# Mutating a nanobody against Darcynin 1

The target is Darcynin 1 from Fulvivirga marina.

Target sequence: MTYSILVLYRATNYWLALSREERGRFFETEIAPIIQKCDERLSIRLFDSEAFHAKTSDFMLVECQNLQDYYYFMEYLRDTELFSKPYIELNDVIIGVENGFQRFEEEEFNKE

Starting nanobody, numbered sequentially along the chain: QVQLVESGGGVVQAGGSLRLSCAASGSLSDYNITAWYRQAPGNVRRLVAAIGSLGIYINYEDSVRGRFTISRDNAENTVSLQMNSLKPEDTAIYYCNVLLMRLLSSGSGKSWGQGTQVTVSS

A model of the two together, with the target as the first chain:
Amino acid sequence: MTYSILVLYRATNYWLALSREERGRFFETEIAPIIQKCDERLSIRLFDSEAFHAKTSDFMLVECQNLQDYYYFMEYLRDTELFSKPYIELNDVIIGVENGFQRFEEEEFNKE
Amino acid sequence: QVQLVESGGGVVQAGGSLRLSCAASGSLSDYNITAWYRQAPGNVRRLVAAIGSLGIYINYEDSVRGRFTISRDNAENTVSLQMNSLKPEDTAIYYCNVLLMRLLSSGSGKSWGQGTQVTVSS
């Protein structure tokens, strides 16, 4: 079963105050190890939404087969300055199952 | 989309060395991470080594730590993997990969090369 998770967030003034070089160093020091640790179990895509949403500057789409993998990913992020400074603030988290109802119907059909 | 071309694969005796190179059609400095992965027959593709564009992040799979060295050459726009003390279990197809992940500036994605075979005979 594939879970699709939308994580909606916005930049804080702490992030906006960083130079390009400081943002790069933060990514390589704090974020890259986490991304690499999770790469085999999660798919992550990033979207710019500032032009389309008043309060959400960005969102990520996370796809995984087990919600525990998503949970651990978020716990790793909580230990970084992304959340502790913070550099972002969460606006919402939406979890869905792709074709969940169709898959449920197929299983019920097979029970007949 | 950047194109990646691996080179340097081949057949080598156990204990030998090979140097893999990955050339990119666009600037590698535009990507956050460049990495080498490998896939042995019947297995999934696994990380071997990764290096960040600033050279701050460097990571190795435990089984290759101390034997393999990943490096960047920004002037040549390449990433290399020096593989020493090769073992038969290092036999695999080796793939070059780049990762773009720009937090709060939009942009994410991966690109893969076609792969280069490394065969280590006992």
């Amino acid at each position: 079963m594939t879970y699709s998770i939308l994580v909606l967030y916005r930049a804080t003034n702490y992030w906006l105050a960083l130079s390009r070089e400081e943002r790069g160093r933060f990514f390589e020091t704090e974020i890259a190890p986490i991304i690499q640790k999770c790469d085999e179990r999660l798919s992550i895509r990033l979207f710019d939404s500032e032009a389309f949403h008043a309060k959400t500057s960005d969102f990520m789409l996370v796809e995984c087969q087990n919600l525990q993998d998503y949970y651990y990913f978020m716990e790793y992020l909580r230990d970084t300055e992304l959340f502790s400074k913070p550099y972002i603030e969460l606006n919402d988290v939406i979890i869905g199952v792709e074709n969940g109802f169709q898959r449920f119907e197929e299983e019920e059909f097979n029970k007949e | 989309q950047v194109q990646l071309v691996e080179s340097g694969g081949g057949v080598v005796q156990a204990g030998g060395s090979l140097r893999l190179s990955c050339a990119a059609s666009g600037s590698l400095s535009d990507y956050n991470i460049t990495a080498w992965y490998r896939q042995a027959p019947g297995n999934v593709r696994r990380l071997v080594a990764a290096i960040g564009s600033l050279g701050i992040y460097i990571n190795y799979e435990d089984s290759v730590r101390g034997r393999f060295t990943i490096s960047r050459d920004n002037a040549e726009n390449t990433v290399s993997l020096q593989m020493n003390s090769l073992k038969p279990e290092d036999t695999a197809i080796y793939y070059c990969n780049v990762l773009l992940m720009r937090l709060l500036s939009s942009g994410s994605g991966k690109s893969w090369g076609q792969g280069t075979q490394v065969t280590v005979s006992s």

All structures and binding effects described here are computed, and none has been measured.

## Step 1: L104->V and K110->R

In the binder's CDR3, L104 lies against target Y9, A11, W15, D58 and I88, and K110 forms a salt bridge with target D39. Note: this pair is expected to strengthen the complex.

V104 keeps to A11 and W15, R110 preserves the bridge, and binder S106 gains a backbone hydrogen bond to target D58. The smaller valine may let the loop settle, though neither mutation is isolated. The variant becomes the parent sequence.

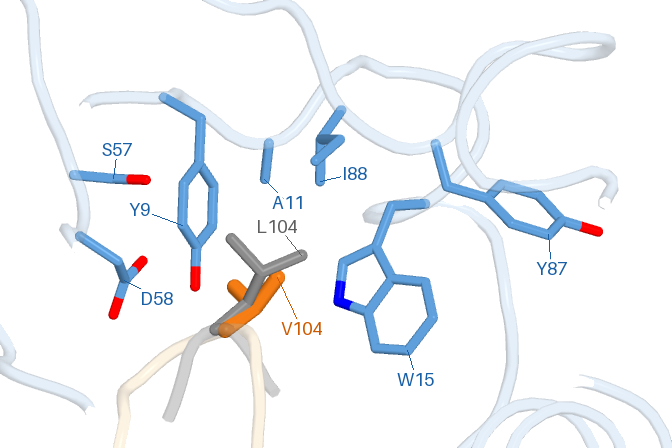
L104->V near target A11 and W15, with the old side chain gray, the new one orange and target residues blue. Only one of the repeated predictions is pictured each time, with dashes for its possible hydrogen bonds; some don't hold up in repeat predictions, and the text doesn't count them.

## Step 2: I56->L and S108->R

CDR2 residue I56 contacts target R25 and E28. CDR3 residue S108 touches target R45 and L46 and hydrogen-bonds to the L46 backbone. The predicted verdict is greatly reduced binding, so the parent stays.

L56 adds target T29, but R108 loses the hydrogen bond and the R45 contact. Placing arginine near another arginine may contribute.

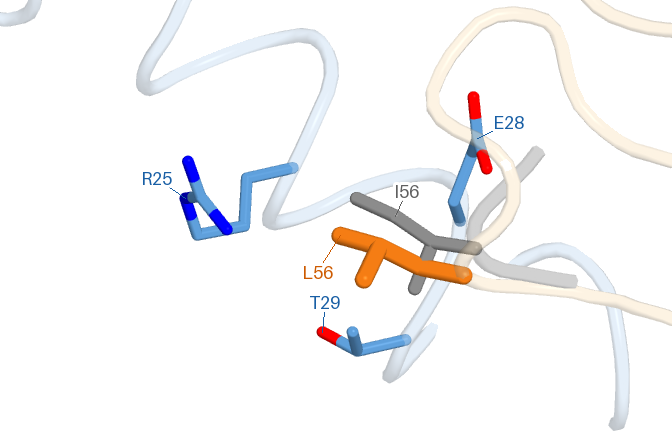
I56->L beside target R25, E28 and T29.

## Step 3: S106->G

Binder S106 rests against target L46, F47 and D48, hydrogen-bonding to D58 through both side chain and backbone. When the mutation is modeled, the complex is stabilized.

G106 keeps only the backbone bond, so contacts do not explain the gain. Glycine may allow a less strained turn. It joins the parent sequence.

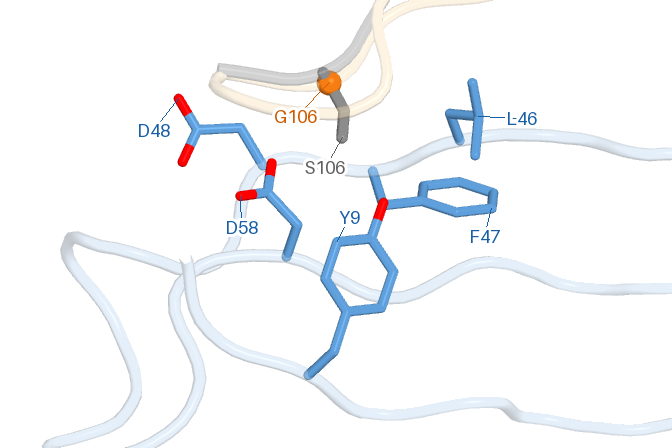
S106->G near target L46, F47, D48 and D58.

## Step 4: G106->D and S108->G

Binder G106 bonds to target D58, and S108 to the backbone of target L46. For this variant, the interface is predicted to bind far worse, and both mutations are dropped.

No reliable binding arrangement emerges. Plausibly, aspartate is repelled by target D48 and D58, while glycine removes an anchoring hydroxyl.

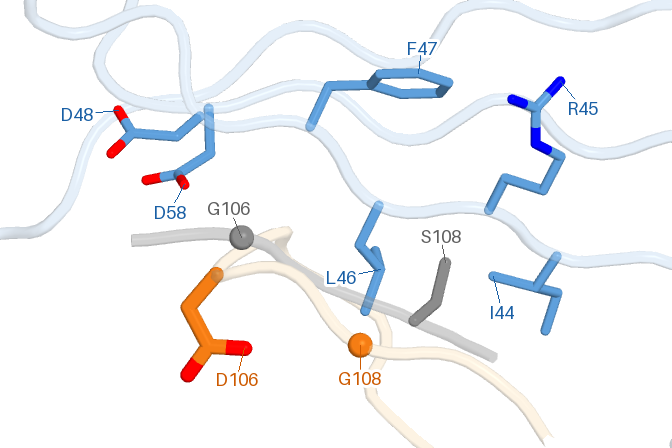
G106->D and S108->G overlaid on the earlier pose, near target L46, D48 and D58.

## Step 5: I56->E and R110->K

Binder I56 sits against target R25 and E28, while R110 pairs with target D39. These mutations on the target: probable large impairment. The parent stays.

E56 gains a salt bridge to R25, and K110 retains the one to D39. The new bridge may not repay the cost of putting a carboxylate beside E28.

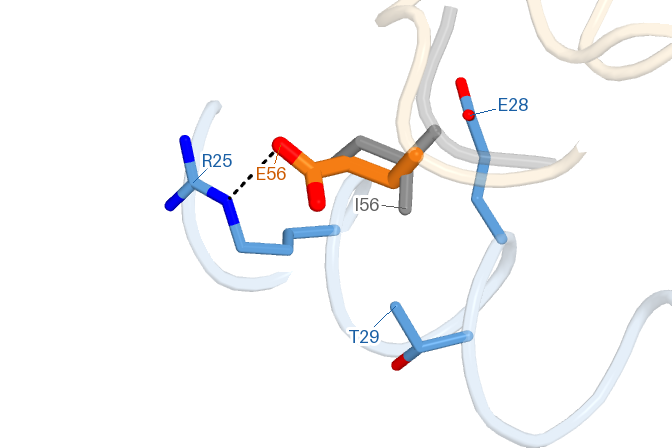
I56->E beside target R25, E28 and T29.

## Step 6: I56->M and L103->V

Binder I56 contacts target R25 and E28. In CDR3, L103 nestles against target I31, L46 and L82, with a backbone hydrogen bond to Y9. Note: the pair is expected to weaken the complex greatly, and is discarded.

The binder shifts. M56 leans toward target T29, and V103 moves to target Y9, A11, W15 and I88, losing the backbone bond. Valine may be too short for leucine's hydrophobic site.

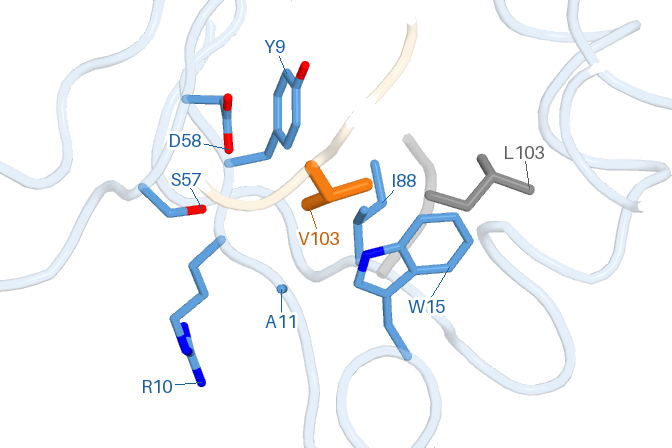
L103->V near target Y9, A11, W15 and I88, with the old binder overlaid on the new pose.

## Step 7: G55->Y and G106->P

CDR2 residue G55 grazes target E28, and binder G106 bonds to target D58. The computed verdict is sharply reduced binding, leaving the parent in place.

Y55 gains little contact, while P106 loses the bond and only brushes target D48. Proline lacks an amide hydrogen and restricts the backbone, either of which could disrupt this turn.

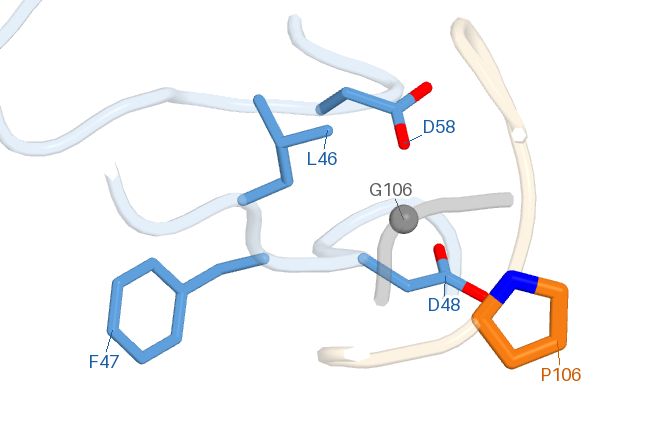
G106->P near target D48 and D58.

## Step 8: G107->N

CDR3 residue G107 makes only slight contact with target L46. When asparagine is modeled here, the complex is essentially unaffected.

N107 is just as peripheral, suggesting that its side chain has little to do. The parent keeps glycine.

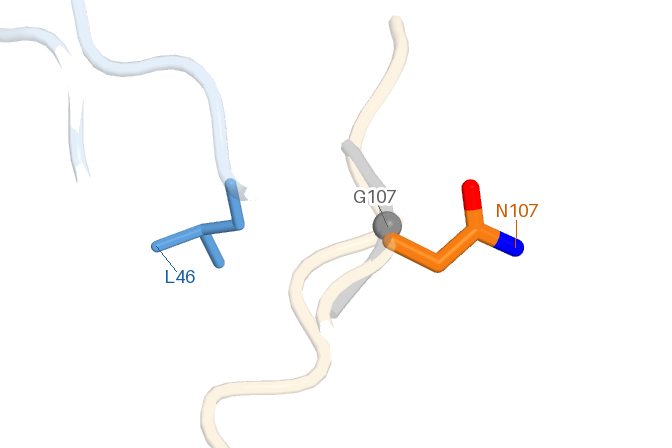
G107->N beside target L46.

## Step 9: M101->F and G107->S

CDR3 residue M101 occupies a hydrophobic patch of target F27, I35, I44 and L46, while G107 skims L46. For this variant, the interface is predicted to bind better.

F101 holds the same patch and also reaches target I31, while S107 stays peripheral. In CDR1, Y31 replaces N32 against target F27. Fuller packing by the aromatic ring is a likely but unisolated cause. Both mutations enter the parent sequence.

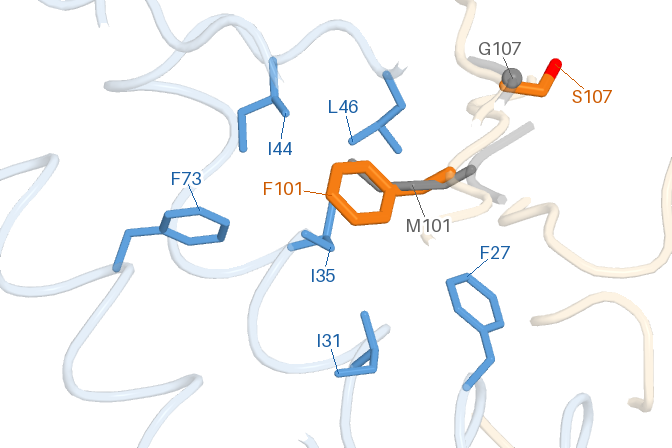
M101->F and G107->S near target F27, I31, I35, I44 and L46.

## Step 10: S108->Y

Binder S108 touches target R45 and L46 and bonds to the L46 backbone. S108->Y on the target: probable impairment, so serine stays.

Y108 touches both residues but loses the hydrogen bond. A short side chain seems necessary to place the hydroxyl against this strand.

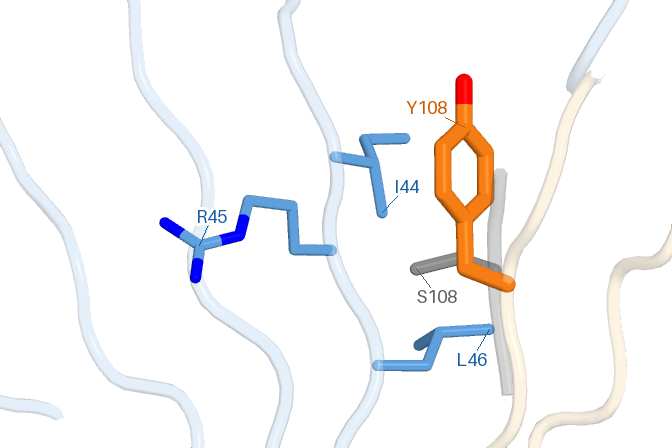
S108->Y beside target I44, R45 and L46.

## Step 11: I33->P

CDR1 residue I33 lies against F27 and A32 on the target's helical surface. Note: this mutation is expected to weaken the complex greatly, and is not kept.

P33 only grazes that surface, and binder Y31 loses target F27. Proline probably offers too little reach and may distort the loop.

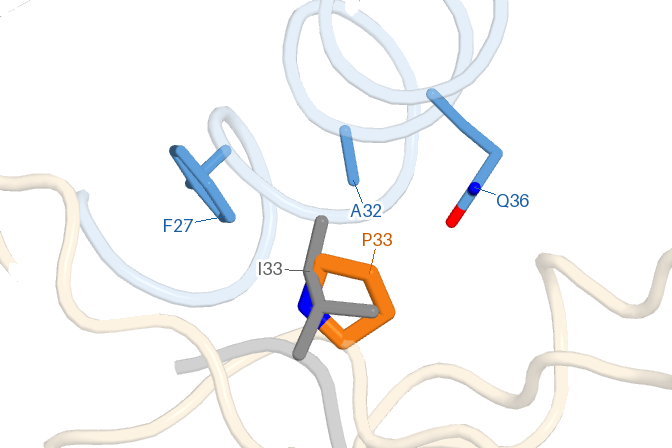
I33->P near target F27, A32 and Q36.

## Step 12: A50->D

CDR2 residue A50 lightly touches target Q36. The predicted verdict is roughly unchanged binding, and alanine stays.

D50 finds no lasting partner on the target. Some CDR1 contacts rearrange, but this position appears to contribute little directly.

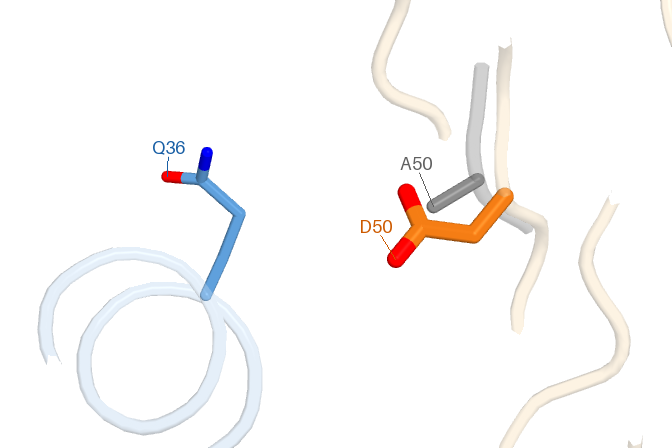
A50->D near target Q36.

## Step 13: L54->D

CDR2 residue L54 covers target G24 and E28 and makes a backbone hydrogen bond to E28. When aspartate is modeled, the complex is strongly destabilized, so leucine stays.

The binder shifts, and D54 sits near E28 without the former packing or bond. Like-charge repulsion and lost hydrophobic cover probably both matter.

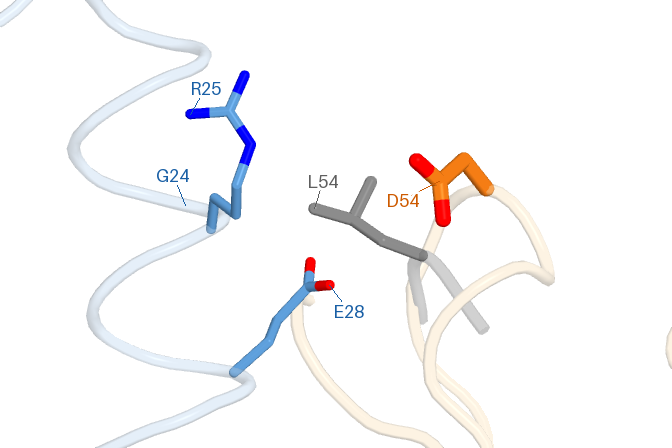
L54->D near target G24, R25 and E28.

## Step 14: Y31->I

Binder Y31 leans on target F27. For this variant, the interface is predicted to bind far worse, and the parent is retained.

The isoleucine makes no persistent target contact. The binder moves, and its F101 loses target I31, I35 and I44. Tyrosine may therefore help position the neighboring CDR3.

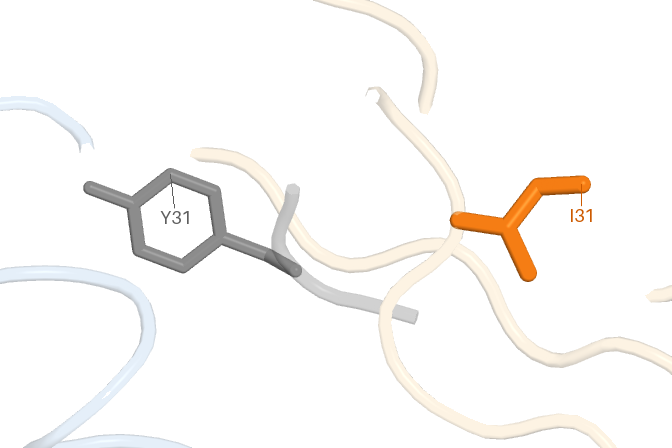
Y31->I, with the old binder overlaid on the new pose and no target residue close enough to draw.

## Step 15: L99->W and F101->Y

In CDR3, L99 brushes target I35 and D39, while F101 fills the hydrophobic patch. These mutations on the target: probable impairment. Neither is kept.

W99 presses against target I35 and Q36, but Y101 loses target I31. Either the added bulk or a hydroxyl in nonpolar surroundings could be responsible.

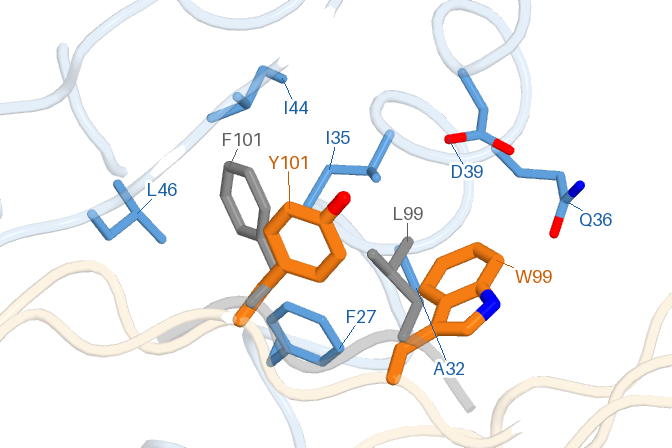
L99->W and F101->Y near target F27, I35, Q36, I44 and L46.

## Step 16: R110->K

Binder R110 forms a salt bridge with target D39. Note: this mutation is expected to leave the complex about unchanged, and arginine stays.

K110 makes the same bridge, so either cation seems adequate. Although the parent has since changed, this points to L104->V as the main contributor in step 1, and I56->E in step 5.

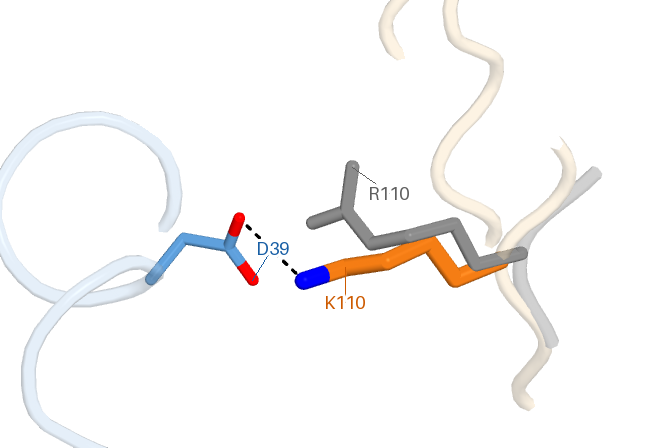
R110->K beside target D39.

## Step 17: D30->L and G106->R

CDR1 residue D30 forms a salt bridge with target R20, and binder G106 bonds to target D58. The computed verdict is greatly reduced binding, so both mutations are dropped.

L30 has no stable target contact, and R106 merely skims target D48 despite their opposite charges. Either lost interaction could matter, although the D30 bridge also disappears in step 12 at little predicted cost.

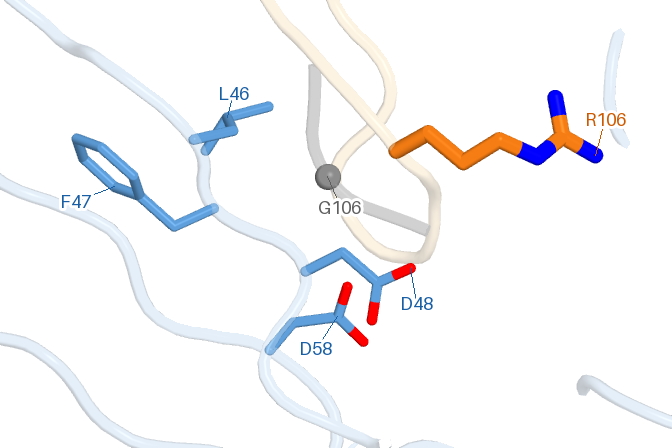
G106->R near target D48 and D58.

## Step 18: I33->L

Binder I33 contacts target F27 and A32. When leucine is modeled, the complex is largely unaffected, and the parent stands.

L33 keeps both contacts and adds target Q36, while binder Y31 loses F27. Unlike proline, leucine apparently supplies enough hydrophobic reach.

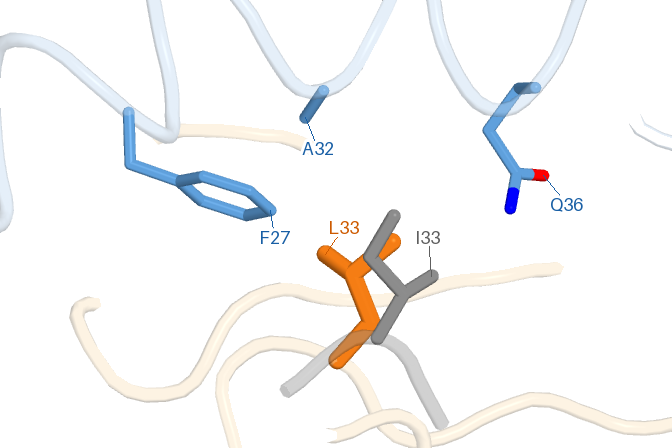
I33->L near target F27, A32 and Q36.

## The resulting design

The best design comes from step 9 and carries M101->F, L104->V, S106->G, G107->S and K110->R. It is predicted to bind far better than the starting nanobody, with a confidently modeled interface.

Final sequence: QVQLVESGGGVVQAGGSLRLSCAASGSLSDYNITAWYRQAPGNVRRLVAAIGSLGIYINYEDSVRGRFTISRDNAENTVSLQMNSLKPEDTAIYYCNVLLFRLVSGSSGRSWGQGTQVTVSS

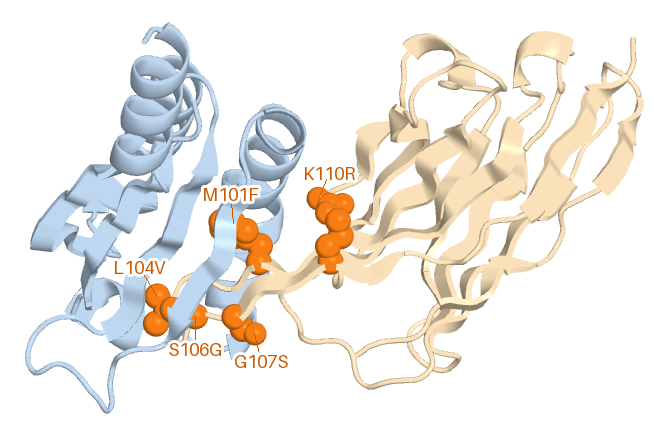
The final complex, with the target pale blue, the binder pale orange and side chains that differ from the start as orange spheres.

## What this target wants

The predictions favor a hydrophobic CDR3 center, with F101 against target F27, I31, I35, I44 and L46, flanked by L103 and a compact V104. They favor glycine at binder position 106 near target D58, serine at 108 to bond to the target L46 backbone, and a cation at 110 for target D39.

Along the target's helical surface, they favor binder Y31 and either isoleucine or leucine at 33 against target F27. In CDR2, nonpolar L54 and I56 lie against target E28 while their backbones bond to it. Binder positions 50 and 107 appear tolerant of the changes tried.

The predictions argue against acidic residues near target E28, proline at binder position 33, isoleucine at 31 and bulk at 108. Larger residues at 106 also look unfavorable, though aspartate, proline and arginine each appear only alongside another mutation. An added contact, even a salt bridge, does not by itself improve predicted binding.